Side-chain swaps in a minibinder against an integron gene cassette protein

A phenylalanine on a strand of the target, a bacterial integron gene cassette protein, lay against two helices of an 82-residue minibinder. Every structure and binding outcome described here was computed, not measured.

Target sequence: MKKRVESAIRLILENIGEGWFIILEEPDTEKFVQFAYDEDTGLIFDLPFQALDEDELVRARQVLGEAGVGDEVASIFDSPDGEAIGEQRSFNSMVGSDVEQAVDLVHRVFTYVYGFDDKTRFNVTISC

Starting binder: RYYNVIYGILKKAGVSDEDARKIAKEMDVIAEEVLEEHKGKSSPAQISADLASKFLKVLRENGEKGLPNALLLITRYVVFNQ

Predicted starting complex, target first:
């Protein structure tokens, strides 16, 4: 698992231009984790709360919290100057160019949040 | 349906008012089309990937670099508020 993830991230970092999106998905369960990137920001790890059931959310708070990743909250507005109509929550972290941290976060999610083992296959999708 | 939220996210990311309105209009059309195309057929990740690809194209055509935080927020909102 970790070596396949590392190879994918390094390959993408070596070949990517201005901006892109990476999604790692186990296709049978549809469980996923994602990154966004641009050259100024580096990698951003993202695991939306909406992708998780209640038990997964509890495990994610613990496992990602141990790695220093807490939840982030973004307010949603239905007008530029209006009041907030809701929130988006995710486990979100600026990883930058730290490939080892990016790999560790994916491993934590797939193994300890989703319960996948080292033989689990997953798809890597790149949008650019 | 997504226009106001997309516009708000783009404005908070520092996009000019004129560009944010234009981009949000284009992204709203894309979002409706992508969701209809994928209806009942695709995972959230597959929908997110298709949205992100098309949204990145709109951003580039309007002179914006990736805007990764805005892209995450917009894509997430569309996928999980169908």
């Amino acid at each position: 698992m970790k070596k396949r993830v590392e190879s994918a991230i390094r390959l993408i970092l070596e070949n990517i231009g201005e901006g892109w999106f990476i999604i790692l998905e186990e296709p049978d369960t549809e469980k996923f984790v994602q990154f966004a990137y641009d050259e100024d920001t580096g990698l951003i790890f993202d695991l939306p709360f909406q992708a998780l059931d209640e038990d997964e959310l509890v495990r994610a708070r613990q496992v990602l919290g141990e790695a220093g990743v807490g939840d982030e909250v973004a307010s949603i507005f239905d007008s530029p100057d209006g009041e907030a109509i809701g929130e988006q929550r995710s486990f979100n972290s600026m990883v930058g160019s730290d490939v080892e941290q990016a790999v560790d976060l994916v491993h934590r999610v797939f193994t300890y949040v989703y319960g996948f083992d080292d033989k689990t296959r997953f798809n890597v999708t790149i949008s650019c | 349906r997504y226009y106001n939220v997309i516009y708000g996210i783009l404005k908070k990311a520092g996009v000019s008012d004129e560009d944010a309105r234009k981009i949000a209009k284009e992204m709203d059309v894309i979002a409706e089309e992508v969701l209809e195309e994928h209806k009942g057929k695709s995972s959230p990740a597959q929908i997110s990937a298709d949205l992100a690809s098309k949204f990145l194209k709109v951003l580039r055509e309007n002179g914006e670099k990736g805007l990764p935080n805005a892209l995450l927020l917009i894509t997430r909102y569309v996928v999980f508020n169908q």

That phenylalanine, target F21, met binder A52 on helix 3 and binder L71, L72 and T75 on helix 4. Binder R76 formed a salt bridge with target D46, while helix 1 rested against the target's I76 to P80 stretch. Each round made one binder swap in the baseline, the best design up to that point.

Round 1. P68->A, in helix 4, was predicted to make the binder more potent. Proline had touched target D38, T41 and I44; alanine lay against target A36, Y37 and D38 and made a backbone hydrogen bond to the last. Alanine has the backbone NH that proline lacks, which may explain the gain. Binder R76 also gained a hydrogen bond to target Q88. The swap was kept.

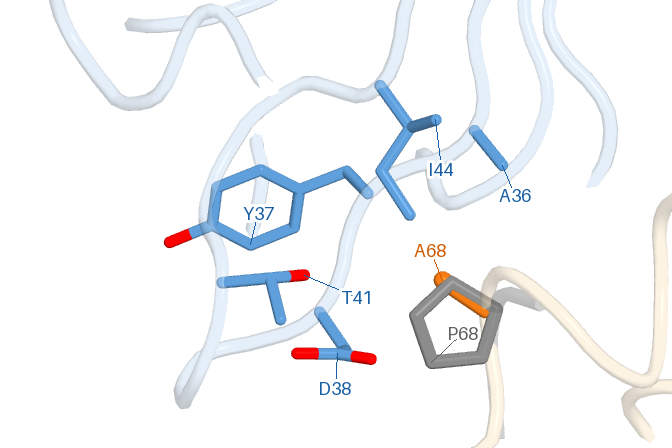
P68->A near target A36, Y37, D38, T41 and I44, with the old side chain gray, the new one orange and target residues blue. In every panel, a dashed line is a polar contact in that particular model; the text follows the consensus of the predictions, so the two can differ.

Round 2. With Y7->V in helix 1, the complex was expected to form about as readily as the baseline's. Both side chains touched target P80, suggesting that the ring was dispensable. Binder R60 gained a hydrogen bond to the backbone of target E18, while binder R76 lost its bond to target Q88. Tyrosine stayed.

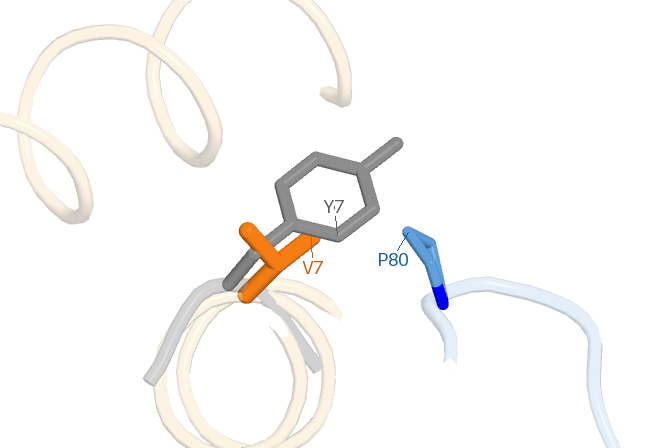
Y7->V beside target P80.

Round 3. For S48->L, in helix 3, the computed change in binding was an increase. Serine had only grazed target F21, I23 and Q34, whereas leucine packed against target F32, whose ring probably suited a longer, nonpolar neighbour. Binder R76 added packing with target D46, and binder T75 lost its contact with target F21. Leucine entered the baseline.

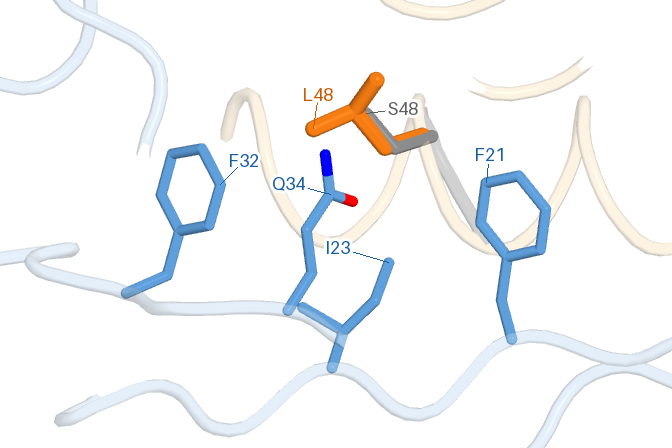
S48->L among target F21, I23, F32 and Q34.

Round 4. In the F80->Y variant, the binder's modelled hold on the target was essentially unchanged. This helix 4 ring exchanged target F32 for target P48 and stayed against target Q50. The added hydroxyl found no hydrogen bond across the interface, and phenylalanine was retained.

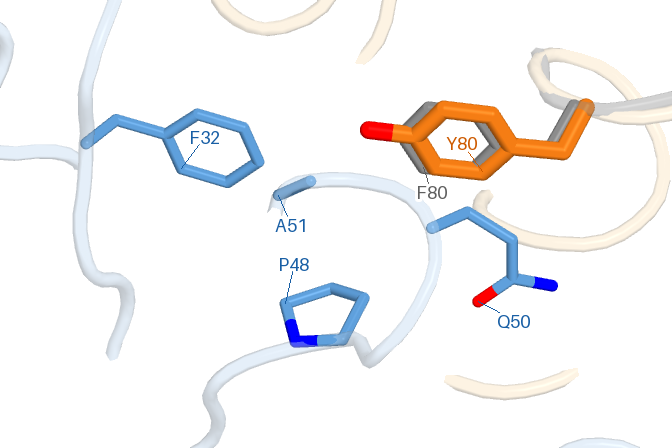
F80->Y with target F32, P48, Q50 and A51.

Round 5. K12->R, in helix 1, left predicted potency about level. Lysine had scarcely reached target F77; arginine rested on it and hydrogen-bonded to the backbone of target P80, while binder V5 picked up target D78. The extra contacts brought no evident benefit, and the swap was set aside.

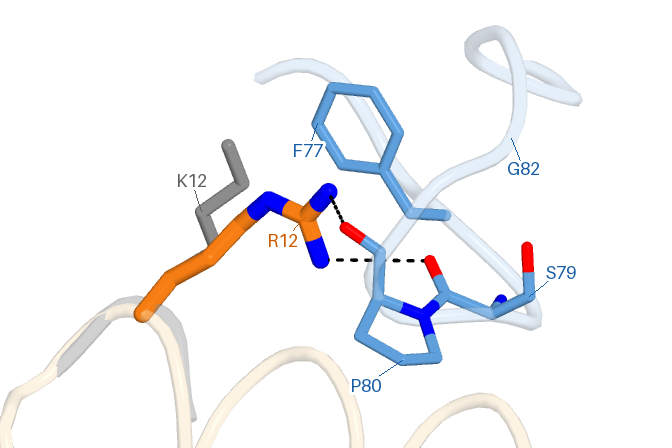
K12->R near target F77, S79, P80 and G82.

Round 6. When helix 4 carried L73->E, the complex was predicted to form about as readily as before. Glutamate preserved the packing with target A74 and the backbone hydrogen bond to target Q88, but sat near the like charge of target E72. Gains elsewhere, including a salt bridge from binder R60 to target E18, may have offset that repulsion. The baseline stood.

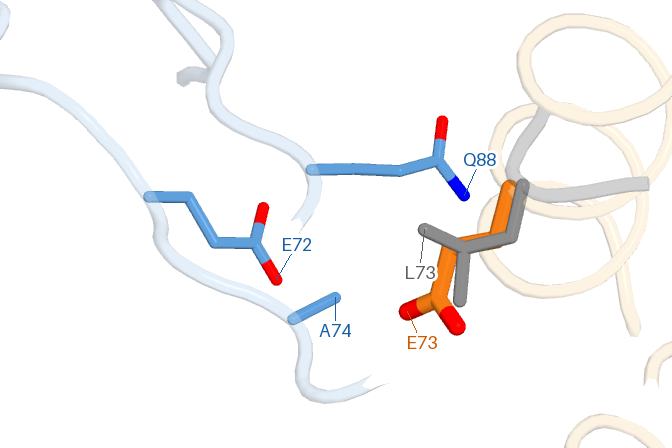
L73->E with target E72, A74 and Q88.

Round 7. The computed effect of N69->E on binding was negligible. Like asparagine, glutamate at this helix 4 position only brushed target I44 and N92, so its charge apparently found no partner. Binder F80 lost contact with target F32. The swap was not carried forward.

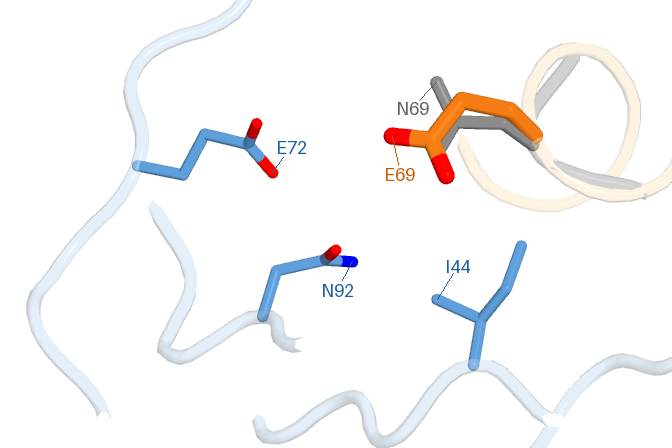
N69->E near target I44, E72 and N92.

Round 8. In the G66->R variant, the predicted hold resembled the baseline's. The loop glycine had made marginal contact with target D38 and D40; arginine packed against target D40 and formed a salt bridge with target E39. The cost of ordering and desolvating a long, charged side chain may have cancelled the attraction. Glycine remained.

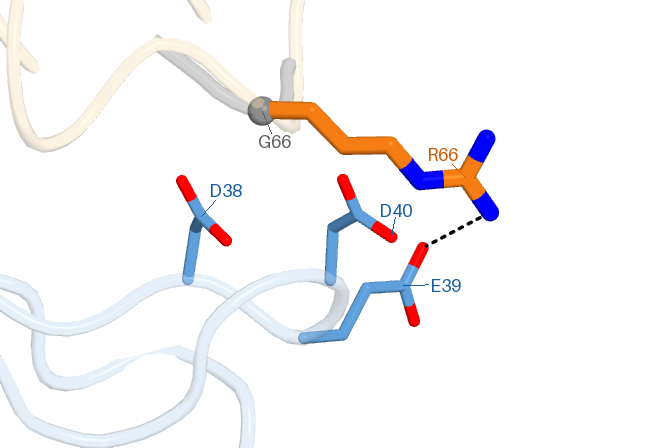
G66->R beside target D38, E39 and D40.

Round 9. L71->Y, in helix 4, was predicted to make the binder less potent. Tyrosine still met target F21, but two backbone hydrogen bonds disappeared: binder A49 to target S127, and binder L67 to target D38. The bulkier ring may have displaced the binder's main chain. Leucine was retained.

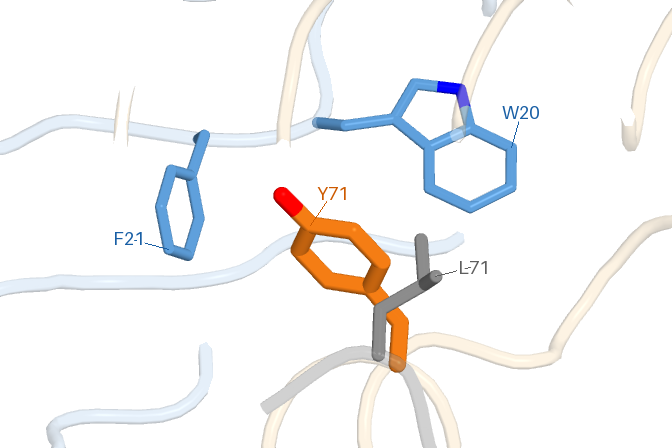
L71->Y with target W20 and F21.

Round 10. With A68->L, the complex was expected to form less readily. Leucine added target I44 to alanine's packing partners, but binder positions 67 and 68 both lost their backbone hydrogen bonds to target D38. Binder L72 also came away from target Q34 and I44. The site seemed too tight for leucine, and the swap was rejected.

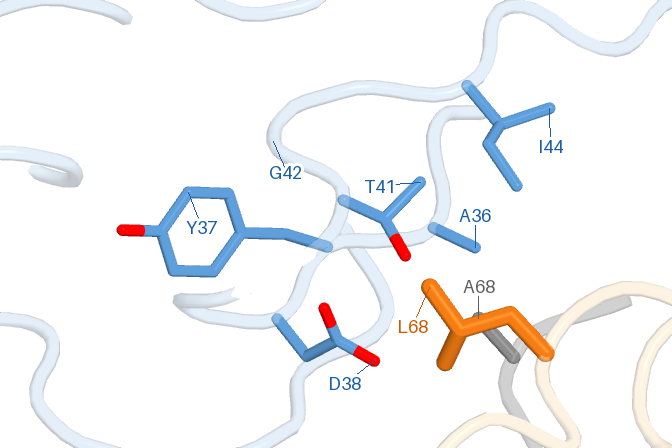
A68->L among target A36, Y37, D38 and I44.

Round 11. For A68->S, no appreciable change in binding was computed. Serine kept the backbone hydrogen bond to target D38 and traded alanine's packing for further hydrogen bonds, to target D38 and the backbone of target Y37. Small size appeared to matter more than polarity here. The baseline kept alanine.

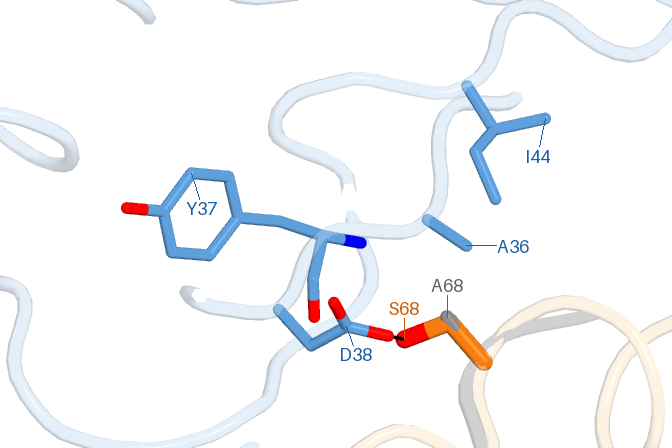
A68->S with target A36, Y37, D38 and I44.

Round 12. In the Y77->N variant, the modelled hold was about the same. The helix 4 tyrosine had leaned on target I76, which asparagine hardly reached. Binder V5 also left target I76, and binder L73 lost its backbone bond to target Q88. A new hydrogen bond from binder N69 to target N92 possibly compensated. The swap was dropped.

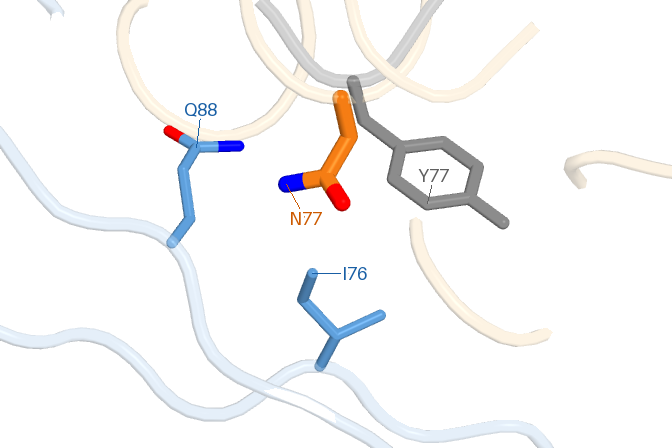
Y77->N near target I76 and Q88.

Round 13. N69->Q was predicted to render the binder more potent. Where asparagine had made only glancing contact, glutamine packed against target I44 and hydrogen-bonded to target N92. Since the equally long glutamate had not helped, the gain probably required both the extra reach and a neutral amide. Glutamine joined the baseline.

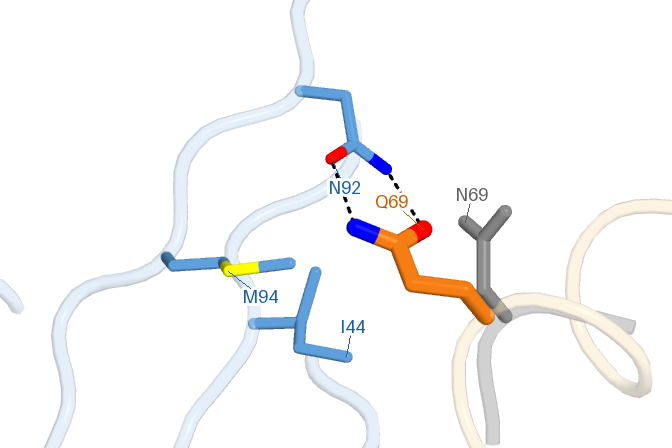
N69->Q beside target I44, N92 and M94.

Round 14. When the binder carried A68->R, its complex was predicted to form less readily. Arginine kept alanine's packing partners and hydrogen-bonded to the backbone of target Y37. However, both backbone bonds to target D38 were lost, as with leucine, and binder L56 left target G19. Excess bulk was again the likely cause, and alanine stayed.

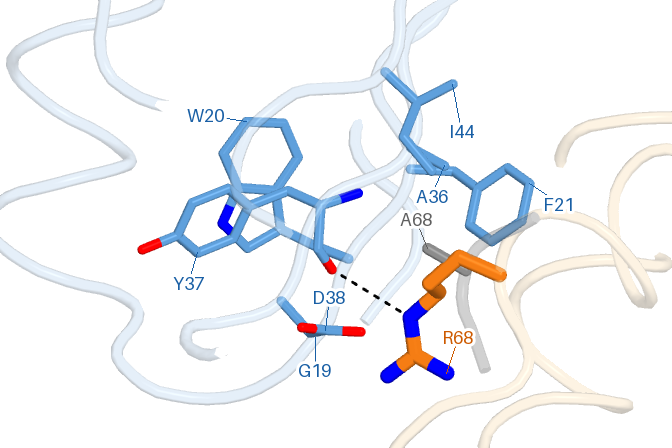
A68->R with target G19, A36, Y37, D38 and I44.

Round 15. The computed change in binding for Y7->I was essentially nil. Isoleucine touched target P80 as tyrosine and valine had, suggesting that several hydrophobic shapes could serve there. Binder F80 lost contact with target P48. The baseline was left as it was.

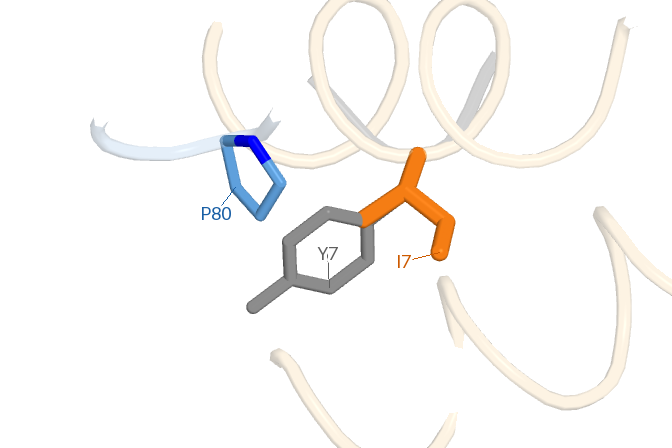
Y7->I next to target P80.

Round 16. In the A52->V variant, the predicted hold was weaker. Valine, on helix 3, kept target F21 and added target S127, but binder A49 came off target T125, binder L56 came off target W20, and binder L67 lost its backbone bond to target D38. The branched side chain may have wedged the surfaces apart. Alanine was retained.

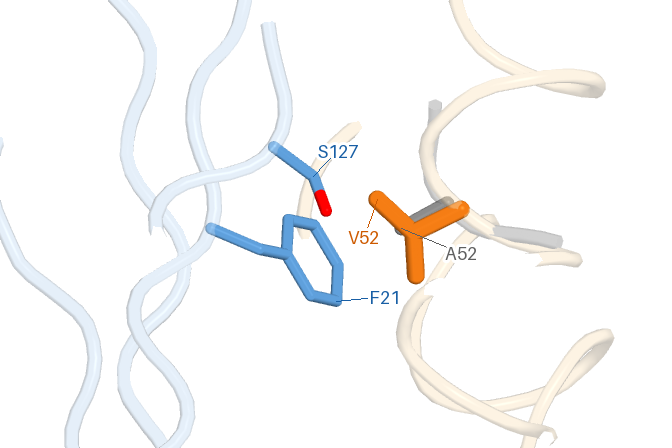
A52->V with target F21 and S127.

Round 17. L56->V, also in helix 3, was predicted to leave the binder less potent. Leucine had spanned target G19, W20 and C128, whereas valine reached only target W20 and was probably too short to cover the patch. Binder F80 also lost target P48. The swap was discarded.

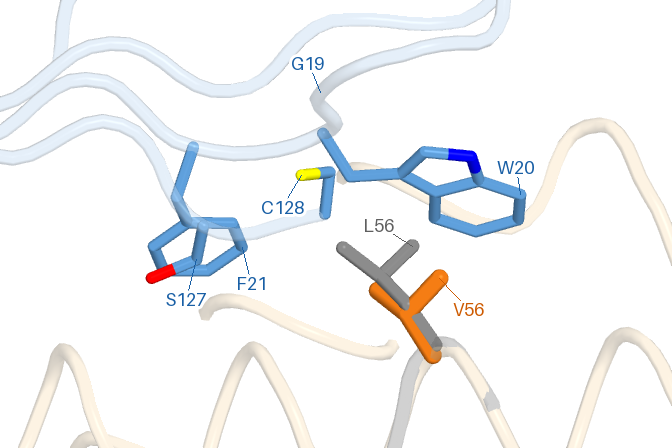
L56->V among target G19, W20, F21, S127 and C128.

The best design overall was P68->A + S48->L + N69->Q. It was predicted to bind far better than the starting design, and its interface was modelled with confidence.

Final binder: RYYNVIYGILKKAGVSDEDARKIAKEMDVIAEEVLEEHKGKSSPAQILADLASKFLKVLRENGEKGLAQALLLITRYVVFNQ

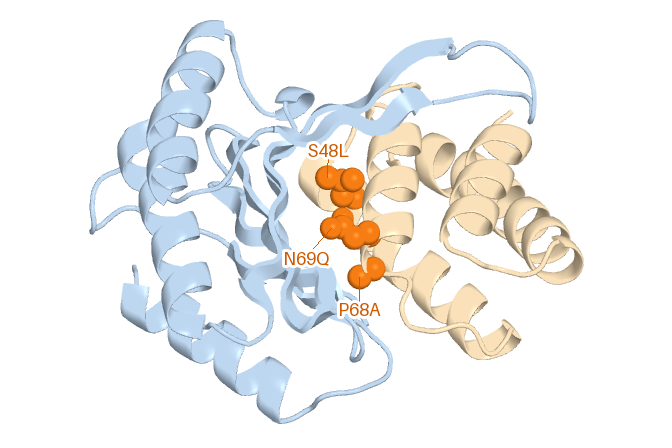
The final complex, with the target pale blue, the binder pale orange and the side chains that differ from the start as orange spheres.

The predictions favored a binder that sat close to the target's strands, with each side chain sized to its space. That meant alanine or serine at binder position 68 beside target D38, and alanine at 52 and leucine at 71 against target F21. Reach was favored elsewhere: leucine at binder position 48 for target F32, leucine at 56 for target G19, W20 and C128, and glutamine at 69 for target I44 and N92. Binder L72 supplied broad nonpolar packing and binder R76 paired with target D46, although neither was varied.

The predictions argued against proline at binder position 68, a shortened side chain at 56, and bulky replacements at 52, 68 or 71, each of which broke the backbone hydrogen bond from binder L67 to target D38. The swaps tried at binder positions 7, 12, 66, 73, 77 and 80 made little difference, even when they added a salt bridge or hydrogen bond. What the models favored was filling gaps while keeping the binder's backbone bonded to target D38.